# Side-chain recognition between a nanobody and a halobacterial output domain

The target is a halobacterial output domain-containing protein from Haloarcula.

Target sequence: MTRHVQPTESVSEAVVKAVSTTEDCRPTALPPLYNAVNPEALDKIFTVTNNETPTRSGQITFQYSDSVVRIRTNGSPTVQASKRSEGSE

Starting nanobody, numbered sequentially like the target: EVQLVESGGGLVQPGGSLTLSCAASGFTISNYFMAWYRQAPGKKRELVAGIGSDGYAWYMDSVKGRFTISRDNAKNSVYLQMNSLRAEDTAVYYCAAFADFYMGPSYWGQGTLVTVSS

Here is the predicted structure of the unmutated complex.
């Protein structure tokens, strides 16, 4: 599933919600995002700034619970979550 | 004043059992995600088990089938039943509470030492 980060939510919240939707469970049935990544660092990475010669960091991919998460910054931040395929990670 | 106080740690032989307790004061755990972390010497602190306000429990792979997390909201406490203990389980065990599940823990206990040694 793909989720646009809402104006009232952090990227970290969007990740947990995307994965919970993908795994068909409540957000609190997942392990804390803190277990997979640093949520504060994740949120800071997706604060877009062009202060210098920005490196295009177009996406970050990581595993969280039984899902693969991909975050893209092309335009507004979007979060994609999909269940891991057995043996195809 | 908010506190998480762990107890129940000690020395135990491999294959043995221990029950850890975490008593909360200064807040009510009812709406918190509660977790047990552990830190072995020279290692990073790692999530062992967690339990949401809905009672759903999560376990790291290496403890599945051996450890059971539970919560008792009436006693404002969380427990970790540890069975079939191994030397690799030796660590300081920490209770943690998440006020905001999406972020890191809001409160940590002081830790209780578990030593598994023959």
């Amino acid at each position: 599933m793909t989720r646009h980060v809402q104006p009232t939510e952090s990227v970290s919240e969007a990740v947990v919600k995307a994965v919970s939707t993908t795994e068909d469970c409540r957000p609190t049935a997942l392990p804390p995002l803190y277990n997979a990544v640093n949520p504060e660092a994740l949120d800071k990475i997706f604060t877009v700034t062009n202060n210098e010669t920005p490196t295009r960091s177009g996406q970050i991919t990581f595993q969280y619970s039984d899902s693969v998460v991909r975050i893209r910054t092309n335009g507004s931040p979007t979060v994609q979550a999909s269940k891991r395929s057995e043996g195809s990670e | 004043e908010v506190q998480l106080v762990e107890s129940g740690g000690g020395l135990v032989q491999p294959g043995g059992s221990l029950t850890l307790s975490c008593a909360a004061s200064g807040f009510t755990i009812s709406n918190y995600f509660m977790a047990w972390y552990r830190q072995a010497p020279g290692k990073k602190r790692e999530l062992v088990a967690g339990i949401g306000s809905d009672g759903y429990a999560w376990y790291m792979d290496s403890v599945k089938g051996r450890f059971t997390i539970s919560r008792d909201n009436a006693k404002n406490s969380v427990y970790l039943q540890m069975n079939s203990l191994r030397a690799e389980d030796t660590a300081v065990y920490y209770c943690a509470a998440f006020a905001d599940f999406y972020m890191g823990p809001s409160y940590w206990g002081q830790g209780t030492l578990v030593t598994v040694s023959s």

All structures here are predicted, and every verdict on binding is computed from them rather than measured.

## CDR2 and CDR3 along target residues 29 to 34

The first mutant carries Y56T, replacing a CDR2 tyrosine that rests against target Ala29. Relative to the starting design, the substitution is likely beneficial for binding, and it is carried forward. Thr56 still touches Ala29, which suggests that this small target side chain needs no aromatic ring to cover it.

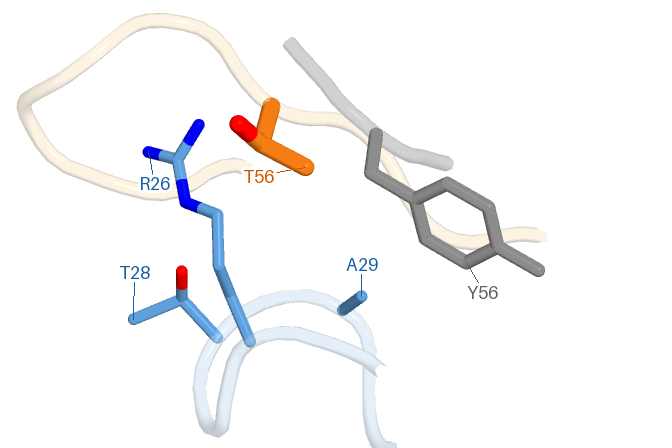
Y56T beside target Arg26, Thr28 and Ala29, with the old side chain gray, the new one orange and target residues blue. Here and below, any dashes link polar atoms that lie close in one sampled model; the description keeps to bonds found in a majority of the models.

In CDR3, P105Y replaces a proline lying against target Tyr34. Here, predicted binding gets far worse than that of the best design so far. The mutant cannot be placed reliably on the target. Proline both restrains a loop and fits well against aromatic rings, so tyrosine may cost shape as well as fit.

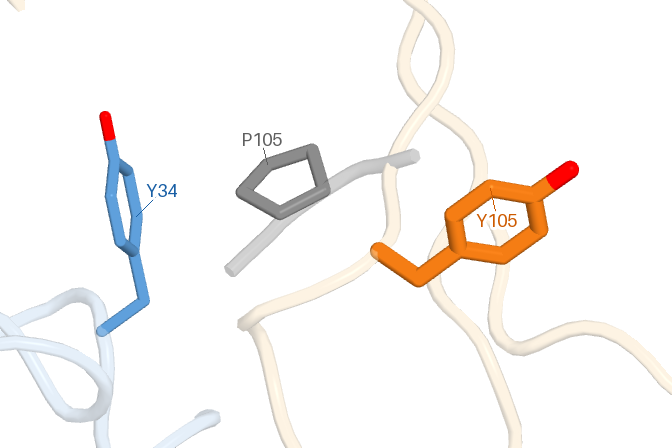
P105Y laid onto the earlier design's pose, with target Tyr34.

W58G removes the CDR2 tryptophan side chain that meets target Pro31. Modeling suggests that the binder loses much of its affinity. No dependable complex emerges, plausibly because glycine leaves nothing to cover the proline ring.

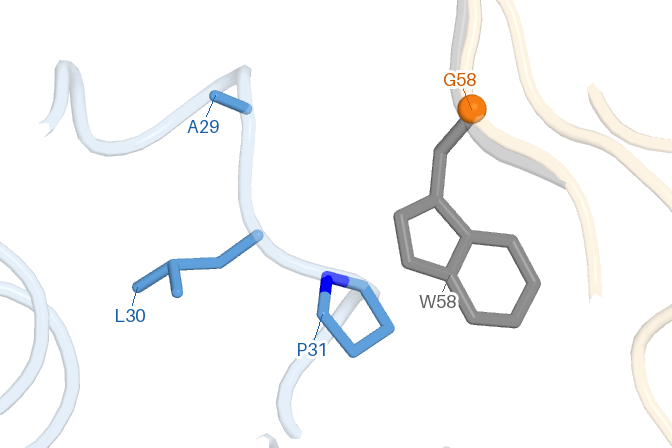
W58G superimposed on the earlier design's pose, with target Ala29, Leu30 and Pro31.

P105N exchanges the proline next to target Tyr34 for a small polar residue. This is likely very detrimental to binding, and the bound arrangement is uncertain. Since asparagine and tyrosine both fare badly, the loss of proline is a better explanation than excess bulk alone.

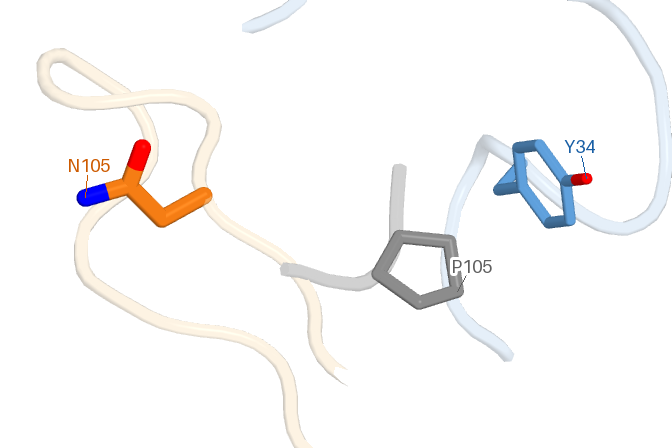
P105N laid onto the earlier design's pose, with target Tyr34.

## Around the target's proline-rich stretch

F101L alters the CDR3 phenylalanine that spans target Pro27, Thr28, Pro31 and Pro32. Computed binding gets much worse, and the mutant has no convincing position on the target. Leucine is also hydrophobic, but its branched shape probably cannot match a flat ring across these prolines.

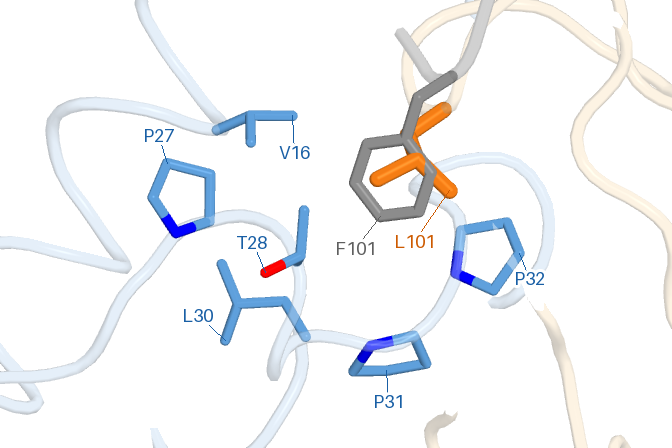
F101L among target Pro27, Thr28, Pro31 and Pro32.

F101N puts an amide in place of the same ring and its contacts with the three target prolines and Thr28. Modeling suggests that the binder loses affinity, though less severely than with leucine. Asn101 hydrogen-bonds to the backbone of target Pro27 and Leu30, and its own backbone bonds to that of Leu33. Binder Tyr102 gains contact with target Ser12, while binder Met103 loses Pro39 and Glu40. The polar bonds appear to repay only part of the lost packing.

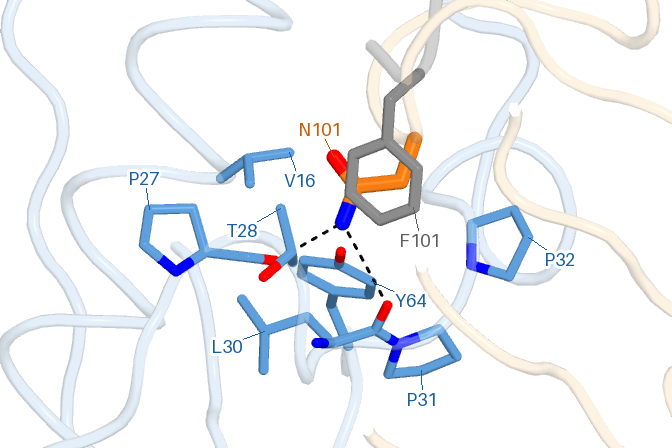
F101N with target Pro27, Thr28, Leu30, Pro31 and Pro32.

F33Y adds a hydroxyl to the CDR1 ring that sits against target Pro32. Relative to the best design so far, it is likely beneficial for binding, and Y56T+F33Y becomes the basis for comparison. Tyr33 keeps the Pro32 contact. In CDR2, Asp54 now hydrogen-bonds to target Thr28, Thr56 touches that same threonine, and Trp58 reaches target Leu30. The benefit may therefore be indirect, through closer seating of the neighboring loop.

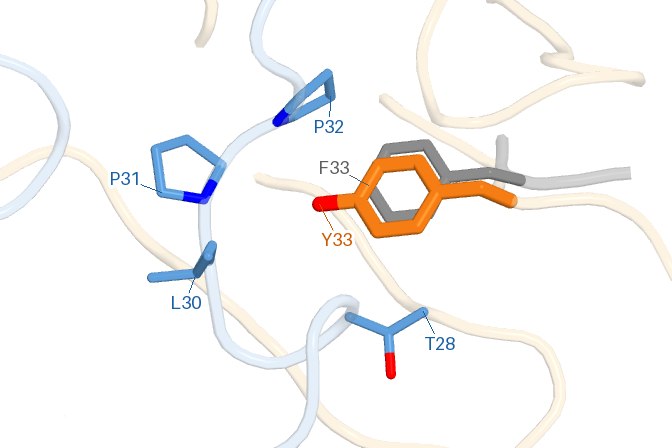
F33Y with target Thr28, Leu30, Pro31 and Pro32.

F98P replaces a CDR3 phenylalanine that also leans on target Pro32. With this substitution, predicted binding gets far worse. No reliable complex is available to show why, but proline removes both an aromatic surface and a backbone hydrogen-bond donor, and could distort the base of the loop.

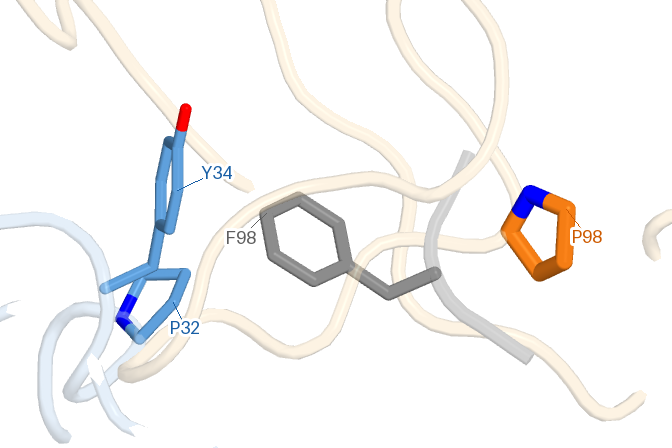
F98P superimposed on the earlier design's pose, with target Pro32 and Tyr34.

G52T adds a side chain to a CDR2 glycine that only grazes target Thr28. Modeling suggests a large loss of affinity, with no well-defined binding mode. So slight a contact does not explain the result. Threonine may crowd its neighbors or disfavor a backbone shape that glycine allows.

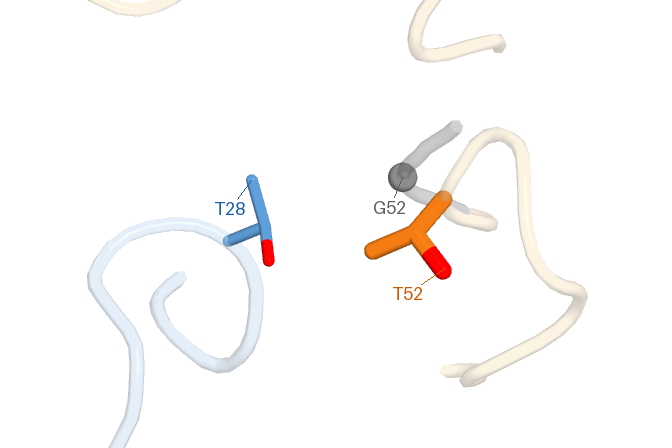
G52T beside target Thr28.

## CDR3 and the target's helices

Y102F removes the hydroxyl from a binder tyrosine lying against Glu13 and Val16 on a target helix. It is likely neutral for binding, and the tyrosine stays. Phe102 touches the same residues, implying that the ring does the work and the hydroxyl adds little.

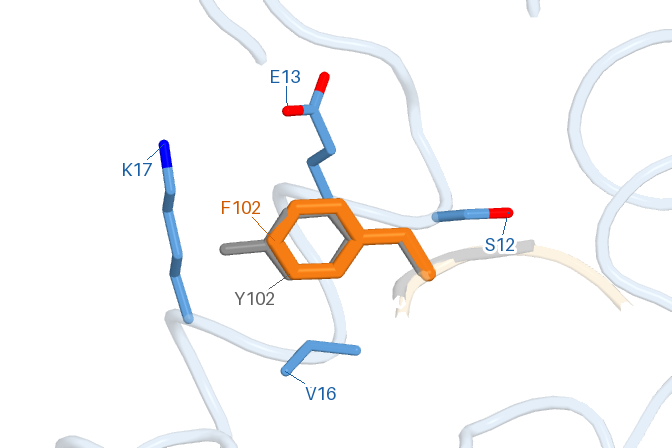
Y102F with target Ser12, Glu13, Val16 and Lys17.

Y102S instead keeps a hydroxyl and removes the ring that meets target Glu13 and Val16. In this case, computed binding gets much worse. The mutant's placement is unresolved, and serine is probably too short and polar to cover this face of the helix.

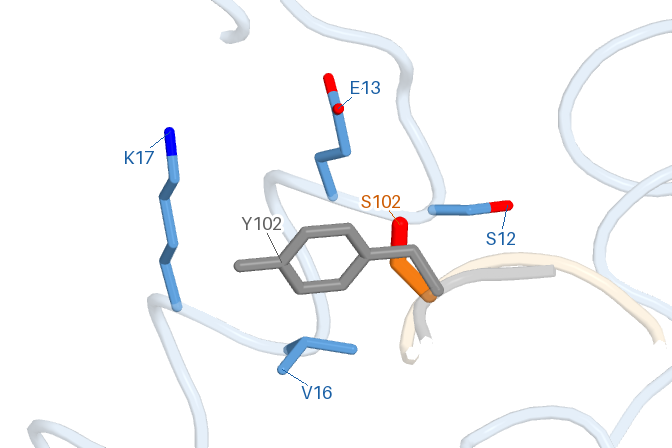
Y102S with target Ser12, Glu13, Val16 and Lys17.

F101L comes up again, now in the presence of binder Tyr33, replacing the ring that touches target Pro27, Thr28, Pro31 and Pro32. Modeling suggests that the binder loses affinity, although the setback is smaller than it was with Phe33. Of those contacts, Leu101 keeps only Pro32, and it adds a backbone hydrogen bond with target Leu33. Binder Phe98 gains target Tyr34, but binder Thr56, Trp58 and Met103 lose Thr28, Leu30 and Pro39, respectively. The ring at 101 thus seems to help seat other parts of the nanobody.

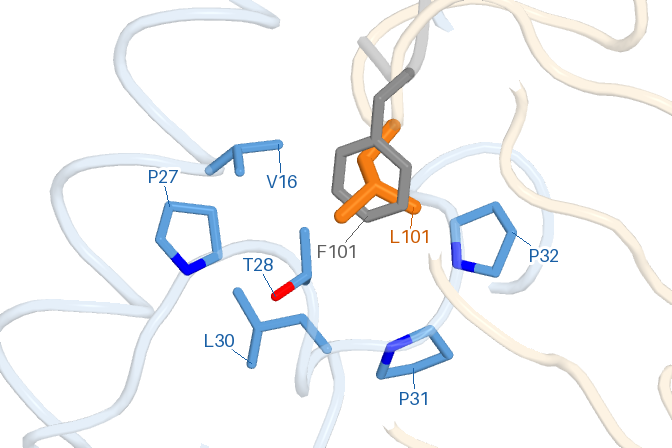
F101L with target Val16, Pro27, Thr28, Leu30, Pro31 and Pro32.

M103G removes the binder side chain that reaches Pro39 and Glu40 on another target helix. Relative to the best design so far, it is likely very detrimental to binding. Gly103 merely brushes target Tyr34 and Pro39, and binder Tyr102 loses target Val16. New contacts form from binder Asp54 to Thr28, from Phe98 to Tyr34, and from the Phe101 backbone to that of Leu33. Apparently they cannot offset the lost packing and perhaps a looser loop.

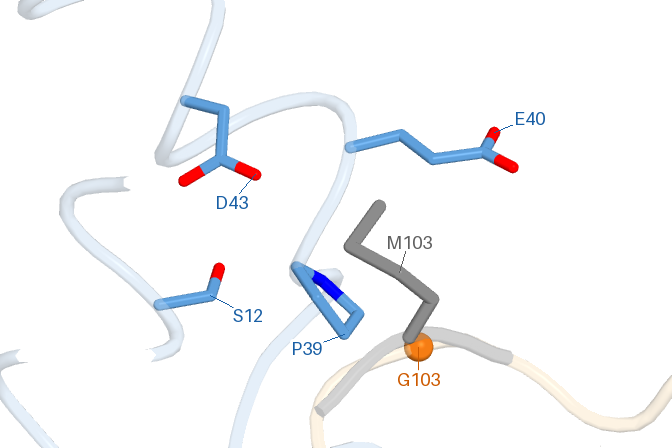
M103G with target Ser12, Pro39, Glu40 and Asp43.

Y102L puts an aliphatic side chain in place of the ring against target Glu13 and Val16. Predicted binding gets far worse, and no trustworthy complex results. Taken with the phenylalanine and serine mutants, this suggests that the helix calls for an aromatic ring's reach and flatness, beyond simple hydrophobicity.

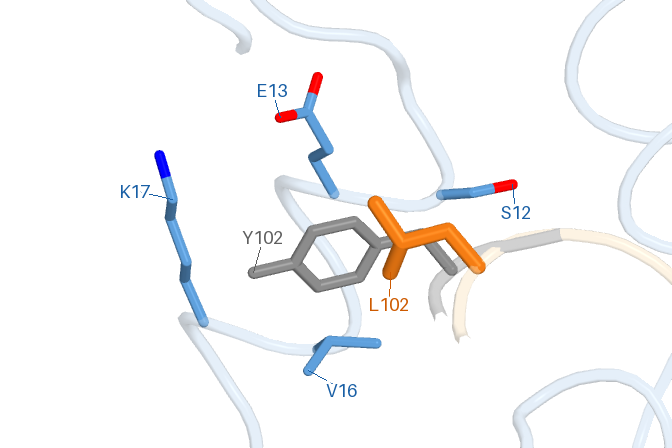
Y102L with target Ser12, Glu13, Val16 and Lys17.

## Side chains facing target Pro31

W58M exchanges the CDR2 tryptophan, which now touches target Leu30 and Pro31, for methionine. Modeling suggests that the binder gains affinity, and the substitution is kept. Met58 retains both contacts and adds target Ala29. Given the result with glycine, the position appears to need a substantial nonpolar side chain, and a flexible one may follow the target's surface better than a rigid indole.

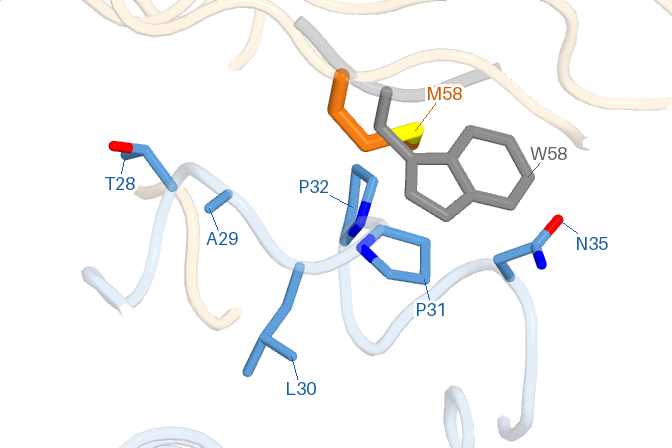
W58M with target Ala29, Leu30 and Pro31.

F101G strips away the binder ring that covers target Pro27, Thr28, Pro31 and Pro32. This is likely very detrimental to binding, and the mutant cannot be positioned with any certainty. As with leucine and asparagine, the probable cause is the loss of broad packing over the prolines.

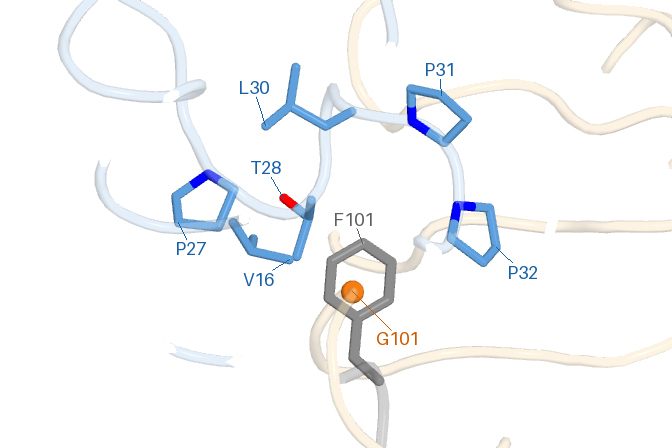
F101G among target Pro27, Thr28, Pro31 and Pro32.

## The interface as a whole

The best design overall is F33Y+Y56T+W58M, which is predicted to bind far better than the starting nanobody and has a confidently modeled interface.

Final sequence: EVQLVESGGGLVQPGGSLTLSCAASGFTISNYYMAWYRQAPGKKRELVAGIGSDGTAMYMDSVKGRFTISRDNAKNSVYLQMNSLRAEDTAVYYCAAFADFYMGPSYWGQGTLVTVSS

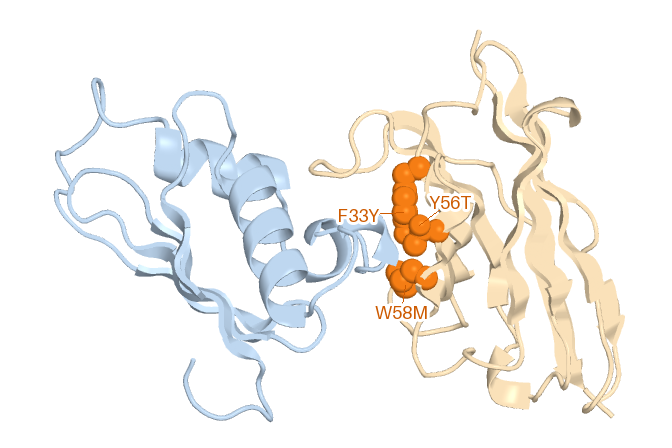
The whole final complex, with the target pale blue, the binder pale orange and the side chains changed by F33Y+Y56T+W58M as orange spheres.

The predictions favor a binder that covers the target's proline-rich stretch, from Pro27 to Pro32, with closely fitted and largely nonpolar side chains. Binder Phe101 spans the stretch, Phe98 and Tyr33 join it at Pro32, and tyrosine is preferred to phenylalanine at 33. In CDR2, flexible methionine at 58 and compact threonine at 56 are favored over large rings. In the final model, binder Thr56 also hydrogen-bonds to target Arg26 and binder Asp54 forms a salt bridge with it, while framework Leu47 touches target Pro31 and Asn35, though no mutant isolates the value of these contacts.

Along the target's helices, the predictions favor an aromatic residue at binder position 102, either tyrosine or phenylalanine, against Glu13 and Val16. They also favor methionine at 103 against Pro39 and proline at 105 against Tyr34. The changes to avoid are trading the rings at 101 or 102 for aliphatic or small polar side chains, cutting 58, 101 or 103 back to glycine, introducing proline at 98 or removing it from 105, and enlarging Gly52 to threonine.